The target was a bacterial polyhydroxyalkanoic acid system protein. Its binding site lay mainly across β-strands, where small and hydrophobic residues sat among lysines and glutamates.

Target sequence: MGMMKFDIPHSLPKEEVKQRVDQLLQYWGGKYGVKADWQGEGAKIVGKVMGIQMDASFVITDKAVEGEGTDPGMLLRGQAKSYLQKKFGSVLDPSKSLDQVKSSLD

Starting binder, a 126-residue nanobody: AVQLQASGGGFVQPGGSLRLSCAASGFIFSLYAMGWFRQAPGKEREFVSAITRKDGTTYYADSVKGRFTISRDNSKNTVYLQMNSLRAEDTATYYCARVRGPFVTDYYSEDSYDVWGQGTQVTVSS

Predicted starting complex, target first:
Amino acid sequence: MGMMKFDIPHSLPKEEVKQRVDQLLQYWGGKYGVKADWQGEGAKIVGKVMGIQMDASFVITDKAVEGEGTDPGMLLRGQAKSYLQKKFGSVLDPSKSLDQVKSSLD
Amino acid sequence: AVQLQASGGGFVQPGGSLRLSCAASGFIFSLYAMGWFRQAPGKEREFVSAITRKDGTTYYADSVKGRFTISRDNSKNTVYLQMNSLRAEDTATYYCARVRGPFVTDYYSEDSYDVWGQGTQVTVSS
């Protein structure tokens, strides 16, 4: 099974990024049953989101969320990337408070 | 806590061999390239070898090419350095180190590494 890279820029302190990303992981856990485990500033996730296998590992750096995940293949790769960019972009939006991040995930 | 624990050093005669191990914990090992550096007394710490995270591409300082082999076992969170044909100038404390992010590609610079082991002593003496 192939892997696709992702690199999602941010402009926030890493501690705040972790809080926001954790909200996204909790959302996926509740809605889709995705399992997530943190190891320091990195995390592994396993599960399906809207029928697409989303096994990924990533780390929060000073500049970005960087990692890799299961490549769903040519037909779905664009949708998967767009969805991830939209969701991470939303939670990493520096104009939102953490409460706004939580409400935007519904 | 993020930790790197190097071991396997010792005394060896010239021409001998040693295998160093570096056990990692507290982070997702498979996301990081790993490297070995060494420092002899009175000298600056220098690059020895590095191994990439996914495809296992290896890099070596010119002084150790053909004699040293880096490898990794992601199932054991461990990186290794097999040192053959040892020479007196290989005497040093050997440090394993973690490259600071998945997409950093300059493995020769100390500035690319954010976690360092405490080191293991290698002494090559007749």

Every structure and outcome described here was predicted by a model, not observed in an experiment. Residues are numbered sequentially along each chain, rather than by an antibody scheme, and belong to the binder unless assigned to the target.

All three binding loops took part at the start: CDR1 through Ile28 and Leu31, CDR2 through Arg53 and Lys54, and CDR3 through Pro102 and Phe103. Each step altered the template, meaning the best design so far, and was compared with it.

In step 1, predicted binding after the substitution of Arg53 to Trp deteriorated sharply. Arginine had formed a salt bridge with target Glu68, despite the like charge of target Lys5 nearby. A neutral indole cannot replace that pairing, which may explain why the variant found no reliable pose.

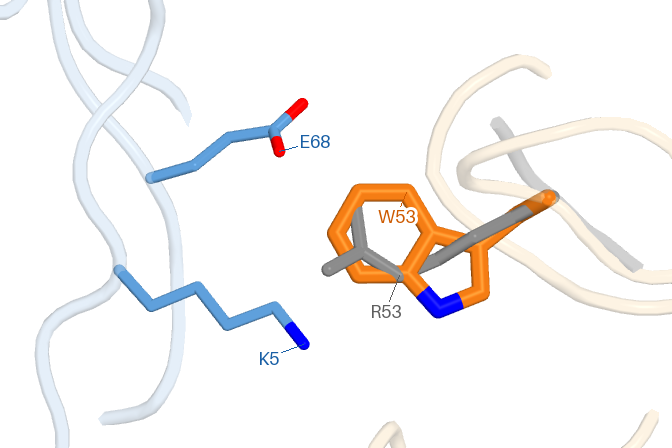
Arg53 to Trp, overlaid on the earlier pose, with the old side chain gray, the new one orange, and target Lys5 and Glu68 blue. Each close-up shows one of several predicted models, with close polar atoms joined by dashes; the text counts only contacts that most of the models share.

Step 2 combined Pro102 to Met with Glu110 to Ala, and the predicted interface was much worse than the template's. Proline had rested against target Val59 and Glu66, whereas Glu110, also in CDR3, had no lasting contact. The variant could not be placed with confidence, and neither substitution could be blamed alone.

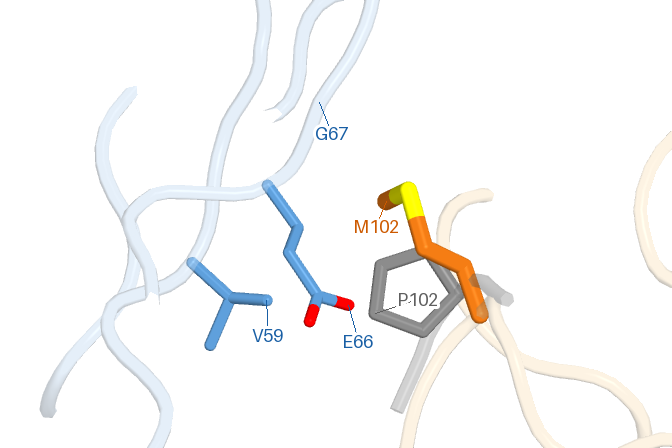
Pro102 to Met, overlaid on the earlier pose, with target Val59, Glu66 and Gly67.

When it came to Leu31 to His in step 3, modelled binding got far worse. Leucine had lain against target Ser57 and Phe58. The polar imidazole probably suited that patch poorly, and no clear binding mode emerged.

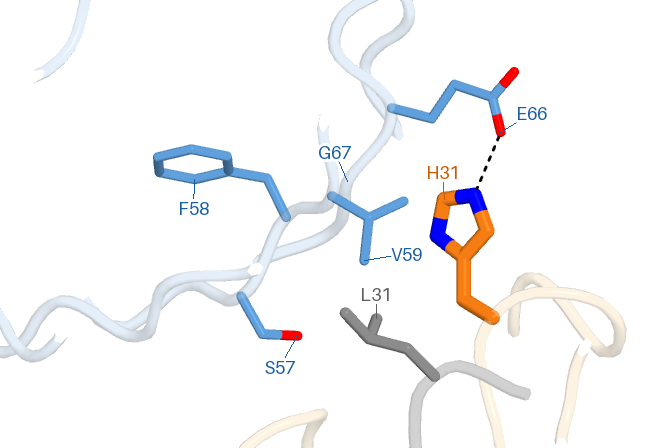
Leu31 to His, with target Ser57, Phe58 and Val59.

For step 4, Phe103 to Tyr, the computed verdict was unfavorable. The phenyl ring had covered target Lys5, Asp7, Glu66 and Gly67. One added hydroxyl left the pose uncertain, perhaps because it lacked room or a hydrogen-bonding partner.

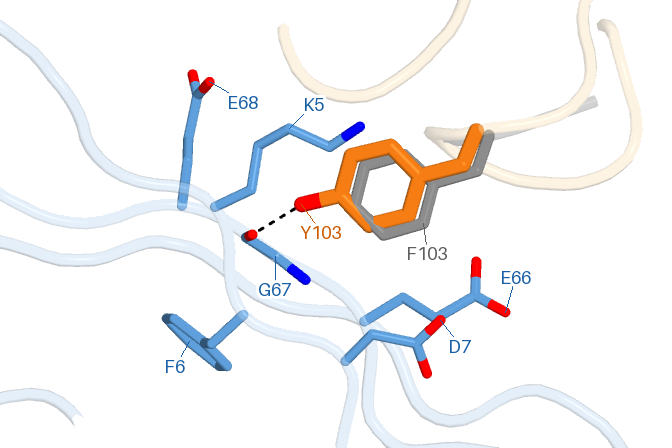
Phe103 to Tyr, with target Lys5, Asp7, Glu66 and Gly67.

In step 5, expected binding after Ile28 to Leu and Tyr32 to Phe deteriorated greatly. Ile28 had nestled against target Gln39, Gly42, Ala43 and Lys44, while Tyr32 only grazed target Val59. Both CDR1 substitutions were conservative, yet together they left no dependable pose, and their effects could not be separated.

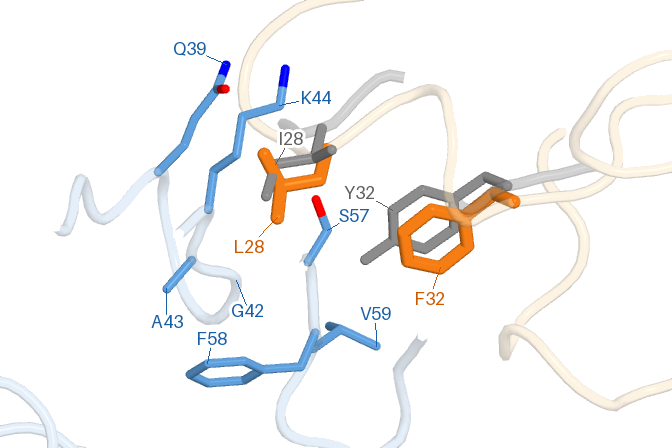
Ile28 to Leu and Tyr32 to Phe, with target Gln39, Gly42, Ala43, Lys44 and Val59.

The predicted interface for step 6, Phe103 to Met, was far poorer than the template's. A flexible chain replaced the ring lying across target Lys5 and Glu66, and the binder's position became doubtful. Together with the tyrosine result, this suggested a preference for a flat, unsubstituted ring.

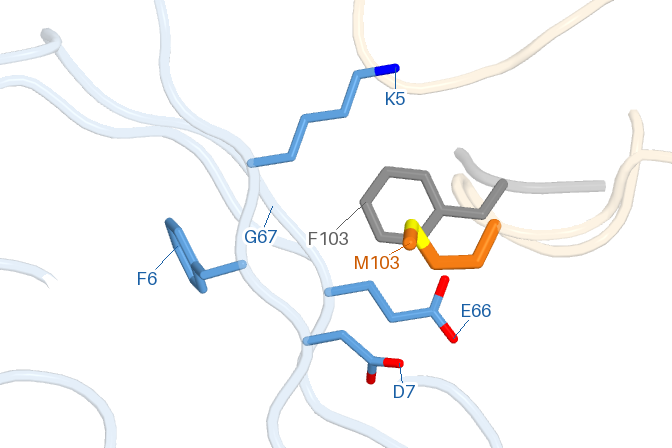
Phe103 to Met, with target Lys5, Asp7, Glu66 and Gly67.

With Leu31 to Ile in step 7, modelled binding got much worse, and no convincing pose remained. Isoleucine matches leucine in size and hydrophobicity but branches nearer the backbone. The contact with target Ser57 and Phe58 therefore seemed to depend on shape, which could also account for the histidine result.

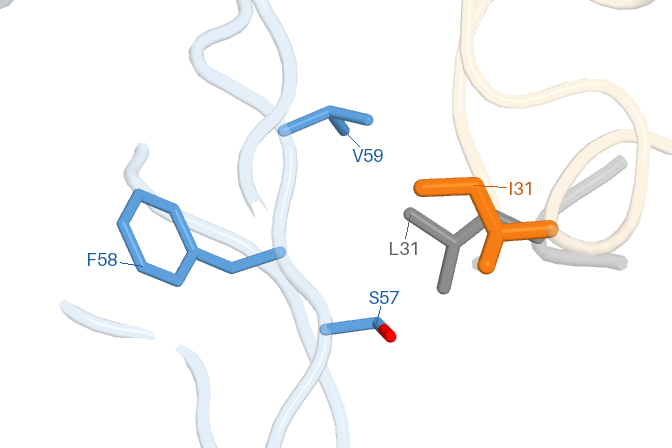
Leu31 to Ile, with target Ser57, Phe58 and Val59.

For Val104 to Arg in step 8, the predicted verdict was unfavorable. This CDR3 valine had made no persistent contact, and the arginine variant had no settled pose, so the contacts did not explain the loss.

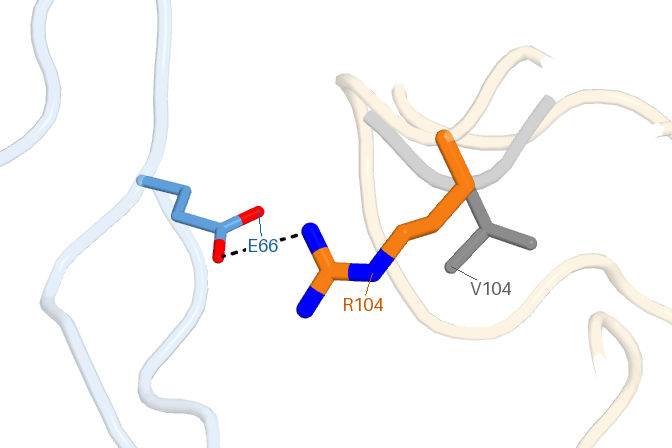
Val104 to Arg, with target Glu66.

In step 9, predicted binding after Ile28 to His and Thr52 to Ser improved greatly. Histidine kept the packing against target Gln39, Gly42, Ala43 and Lys44 and added hydrogen bonds to the backbone of target Asp37 and Gln39, which a hydrocarbon side chain cannot make. Position 52, in CDR2, had no steady contact before or after.

Nearby, Gly26 gained a backbone-to-backbone hydrogen bond with target Gly40, Ser30 hydrogen-bonded to target Lys44, and Leu31 exchanged its contact with target Phe58 for one with that lysine. Arg53 no longer sat close to target Lys5. The contacts pointed to histidine, although this step did not isolate it. Both substitutions entered the template.

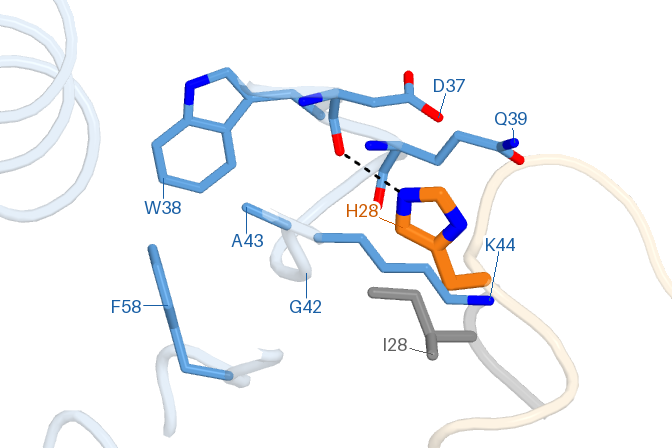
Ile28 to His, with target Asp37, Gln39, Gly42, Ala43 and Lys44.

The computed interface for step 10, Pro102 to Met alone, was much worse than the new template's. Proline's packing on target Val59 and Glu66 gave way to an unresolved pose. Its ring restricts the backbone and may have steadied CDR3 in this template.

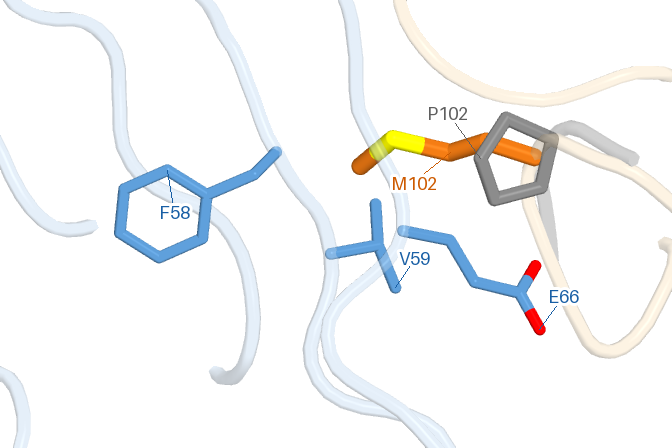
Pro102 to Met, overlaid on the earlier pose, with target Phe58, Val59 and Glu66.

When it came to Ser30 to Asp in step 11, expected binding got better. The hydrogen bond from this CDR1 position to target Lys44 became a salt bridge, so the gain plausibly came from adding charge attraction to an existing contact. Asp30 was carried forward.

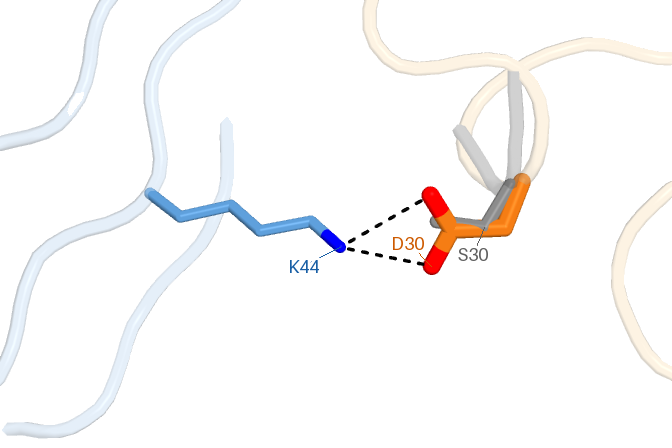
Ser30 to Asp, with target Lys44.

For step 12, His28 to Ile, the modelled verdict was strongly unfavorable. Isoleucine still touched target Gly42, Ala43 and Lys44, but the hydrogen bonds to target Asp37 and Gln39 vanished, as did the bond between Gly26 and target Gly40. A new bond from the Phe27 backbone to target Gln39 evidently did not compensate. Because Ser52 and Asp30 remained, this reversal isolated the value of histidine.

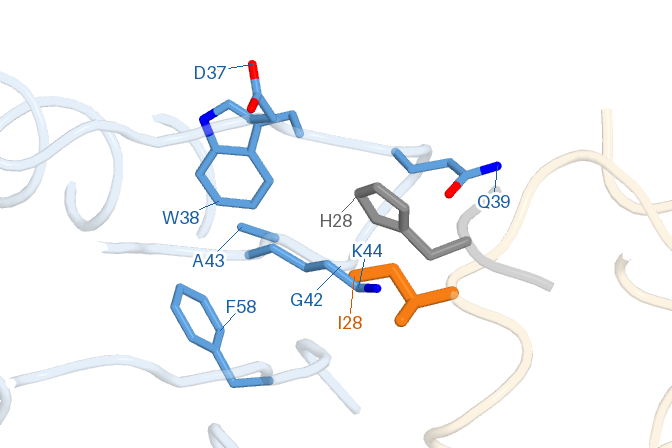
His28 to Ile, with target Asp37, Gln39, Gly42, Ala43 and Lys44.

In step 13, predicted binding after Pro102 to Tyr deteriorated severely. Unlike proline on target Val59 and Glu66, tyrosine found no stable contact. The binder shifted and Phe103 lost its contact with target Phe6, suggesting that the bulky ring did not fit.

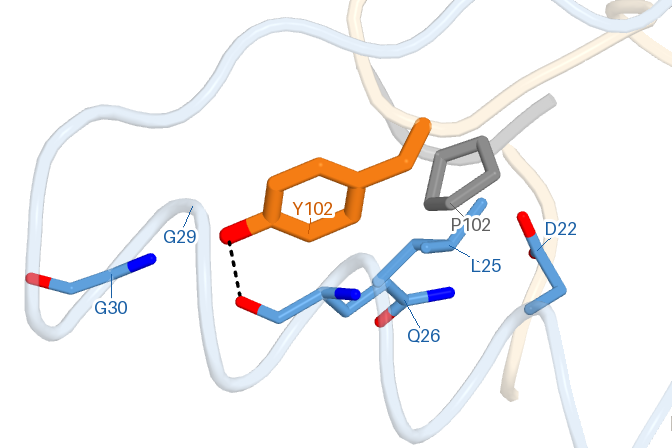
Pro102 to Tyr, with the old binder overlaid on the new pose near target Asp22, Leu25 and Gln26.

The modelled interface for step 14, Tyr32 to Trp, was far worse than the template's. Both rings leaned on target Val59, so the contacts offered no explanation, although the larger indole may have been harder to accommodate.

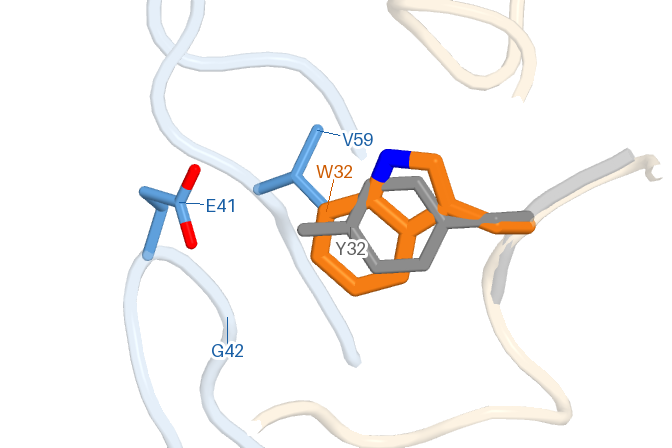
Tyr32 to Trp, with target Glu41, Gly42 and Val59.

With Pro102 to Met in step 15, predicted binding got better. Where proline had touched target Val59 and Glu66, methionine spread across target Phe58, Val59, Gly67 and Glu68 and made a backbone hydrogen bond to target Glu66. This broader contact apparently outweighed the loss of the His28 hydrogen bond to target Gln39 and of Phe103 packing on target Phe6. Met102 joined the template.

The same substitution had fared badly in step 10, where the only difference was serine at position 30. Possibly the Asp30 salt bridge anchored the binder well enough to tolerate a more flexible CDR3.

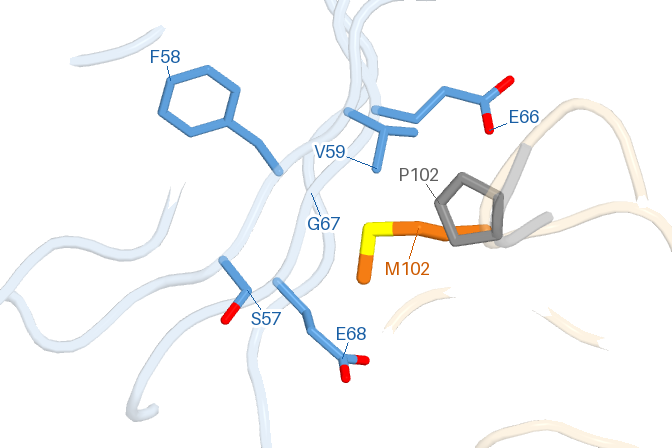
Pro102 to Met, with target Phe58, Val59, Glu66, Gly67 and Glu68.

For step 16, Phe27 to Ile with Tyr32 to Val, the computed verdict was very unfavorable. Phe27 had only brushed target Gln39 and Gly40, while Tyr32 rested on target Val59. Exchanging both CDR1 rings for smaller, branched side chains left no trustworthy pose, and either could have been responsible.

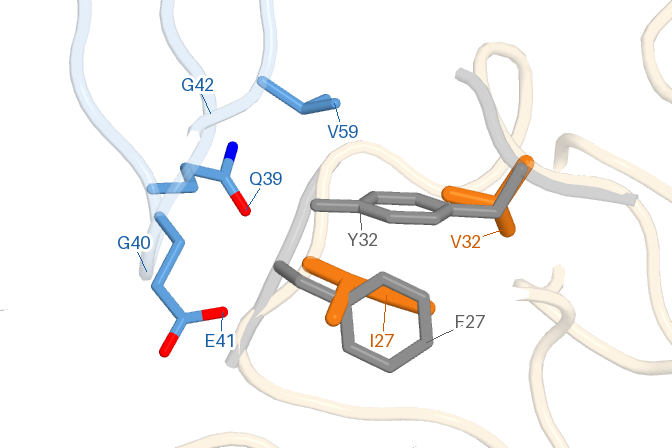
Phe27 to Ile and Tyr32 to Val, overlaid on the earlier pose, with target Gln39, Gly40 and Val59.

In step 17, expected binding after Asp114 to Met deteriorated. This CDR3 aspartate had formed a salt bridge with target Lys14, on a helix, which the neutral methionine scarcely reached. The bridge between Arg98 and target Glu41 also disappeared. Losing these charge pairs probably cost more than Met102 gained by touching target Ser57.

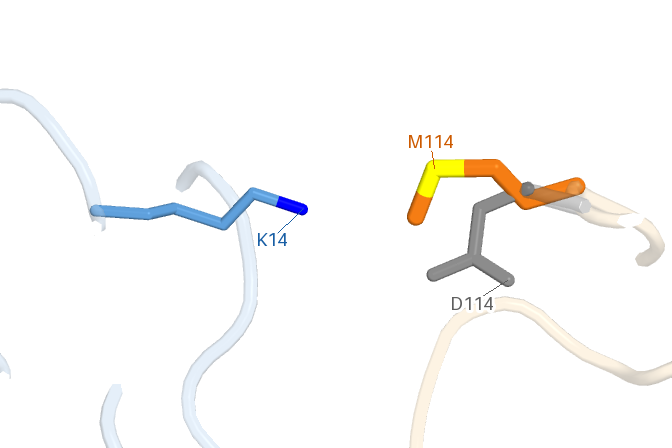
Asp114 to Met, with target Lys14.

The predicted interface for step 18, Phe27 to Ser, was much poorer than the template's. The faint contact with target Gln39 and Gly40 was lost, the binder moved, and Gly26 gave up its backbone bond to target Gly40. The ring may therefore have mattered chiefly by supporting the shape of CDR1.

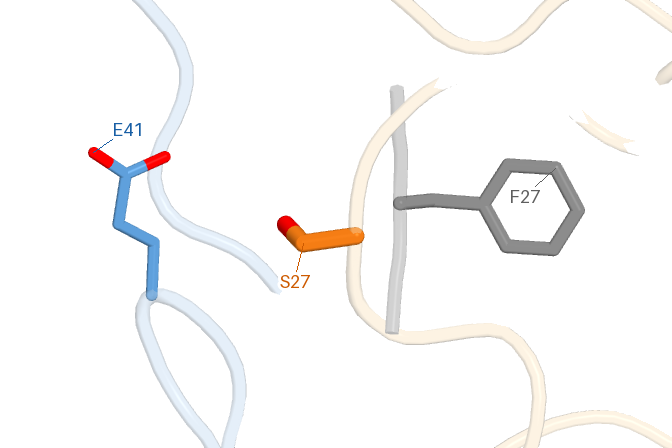
Phe27 to Ser, with the old binder overlaid on the new pose near target Glu41.

The best design overall came from step 15 and carried Ile28 to His, Ser30 to Asp, Thr52 to Ser and Pro102 to Met. Its interface was modelled with confidence, and it was predicted to bind far better than the starting nanobody.

Final sequence: AVQLQASGGGFVQPGGSLRLSCAASGFHFDLYAMGWFRQAPGKEREFVSAISRKDGTTYYADSVKGRFTISRDNSKNTVYLQMNSLRAEDTATYYCARVRGMFVTDYYSEDSYDVWGQGTQVTVSS

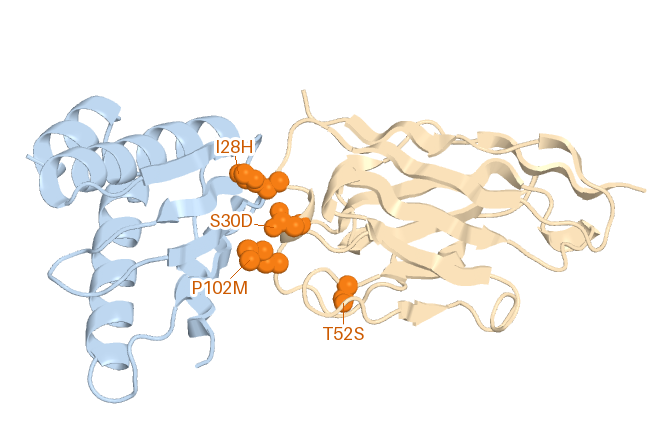
The final complex, with the target pale blue, the binder pale orange, and side chains that differ from the start as orange spheres.

Against this target, the predictions favored a CDR1 that combined close packing with polar bonds: histidine at 28 for the backbone of target Asp37, aspartate at 30 for target Lys44, and leucine at 31 and tyrosine at 32 against target Val59. In CDR3 they favored phenylalanine at 103 and methionine at 102, the latter only once Asp30 was present. Complementary charges completed the interface, with Arg53 and Lys54 facing target Glu68, Arg98 facing target Glu41, and Asp114 facing target Lys14. The predictions argued against removing the charge at 53 or 114, placing a larger ring at 32 or 102, introducing arginine at 104, trimming the ring at 27, or assuming that a similar side chain would serve at 31 or 103.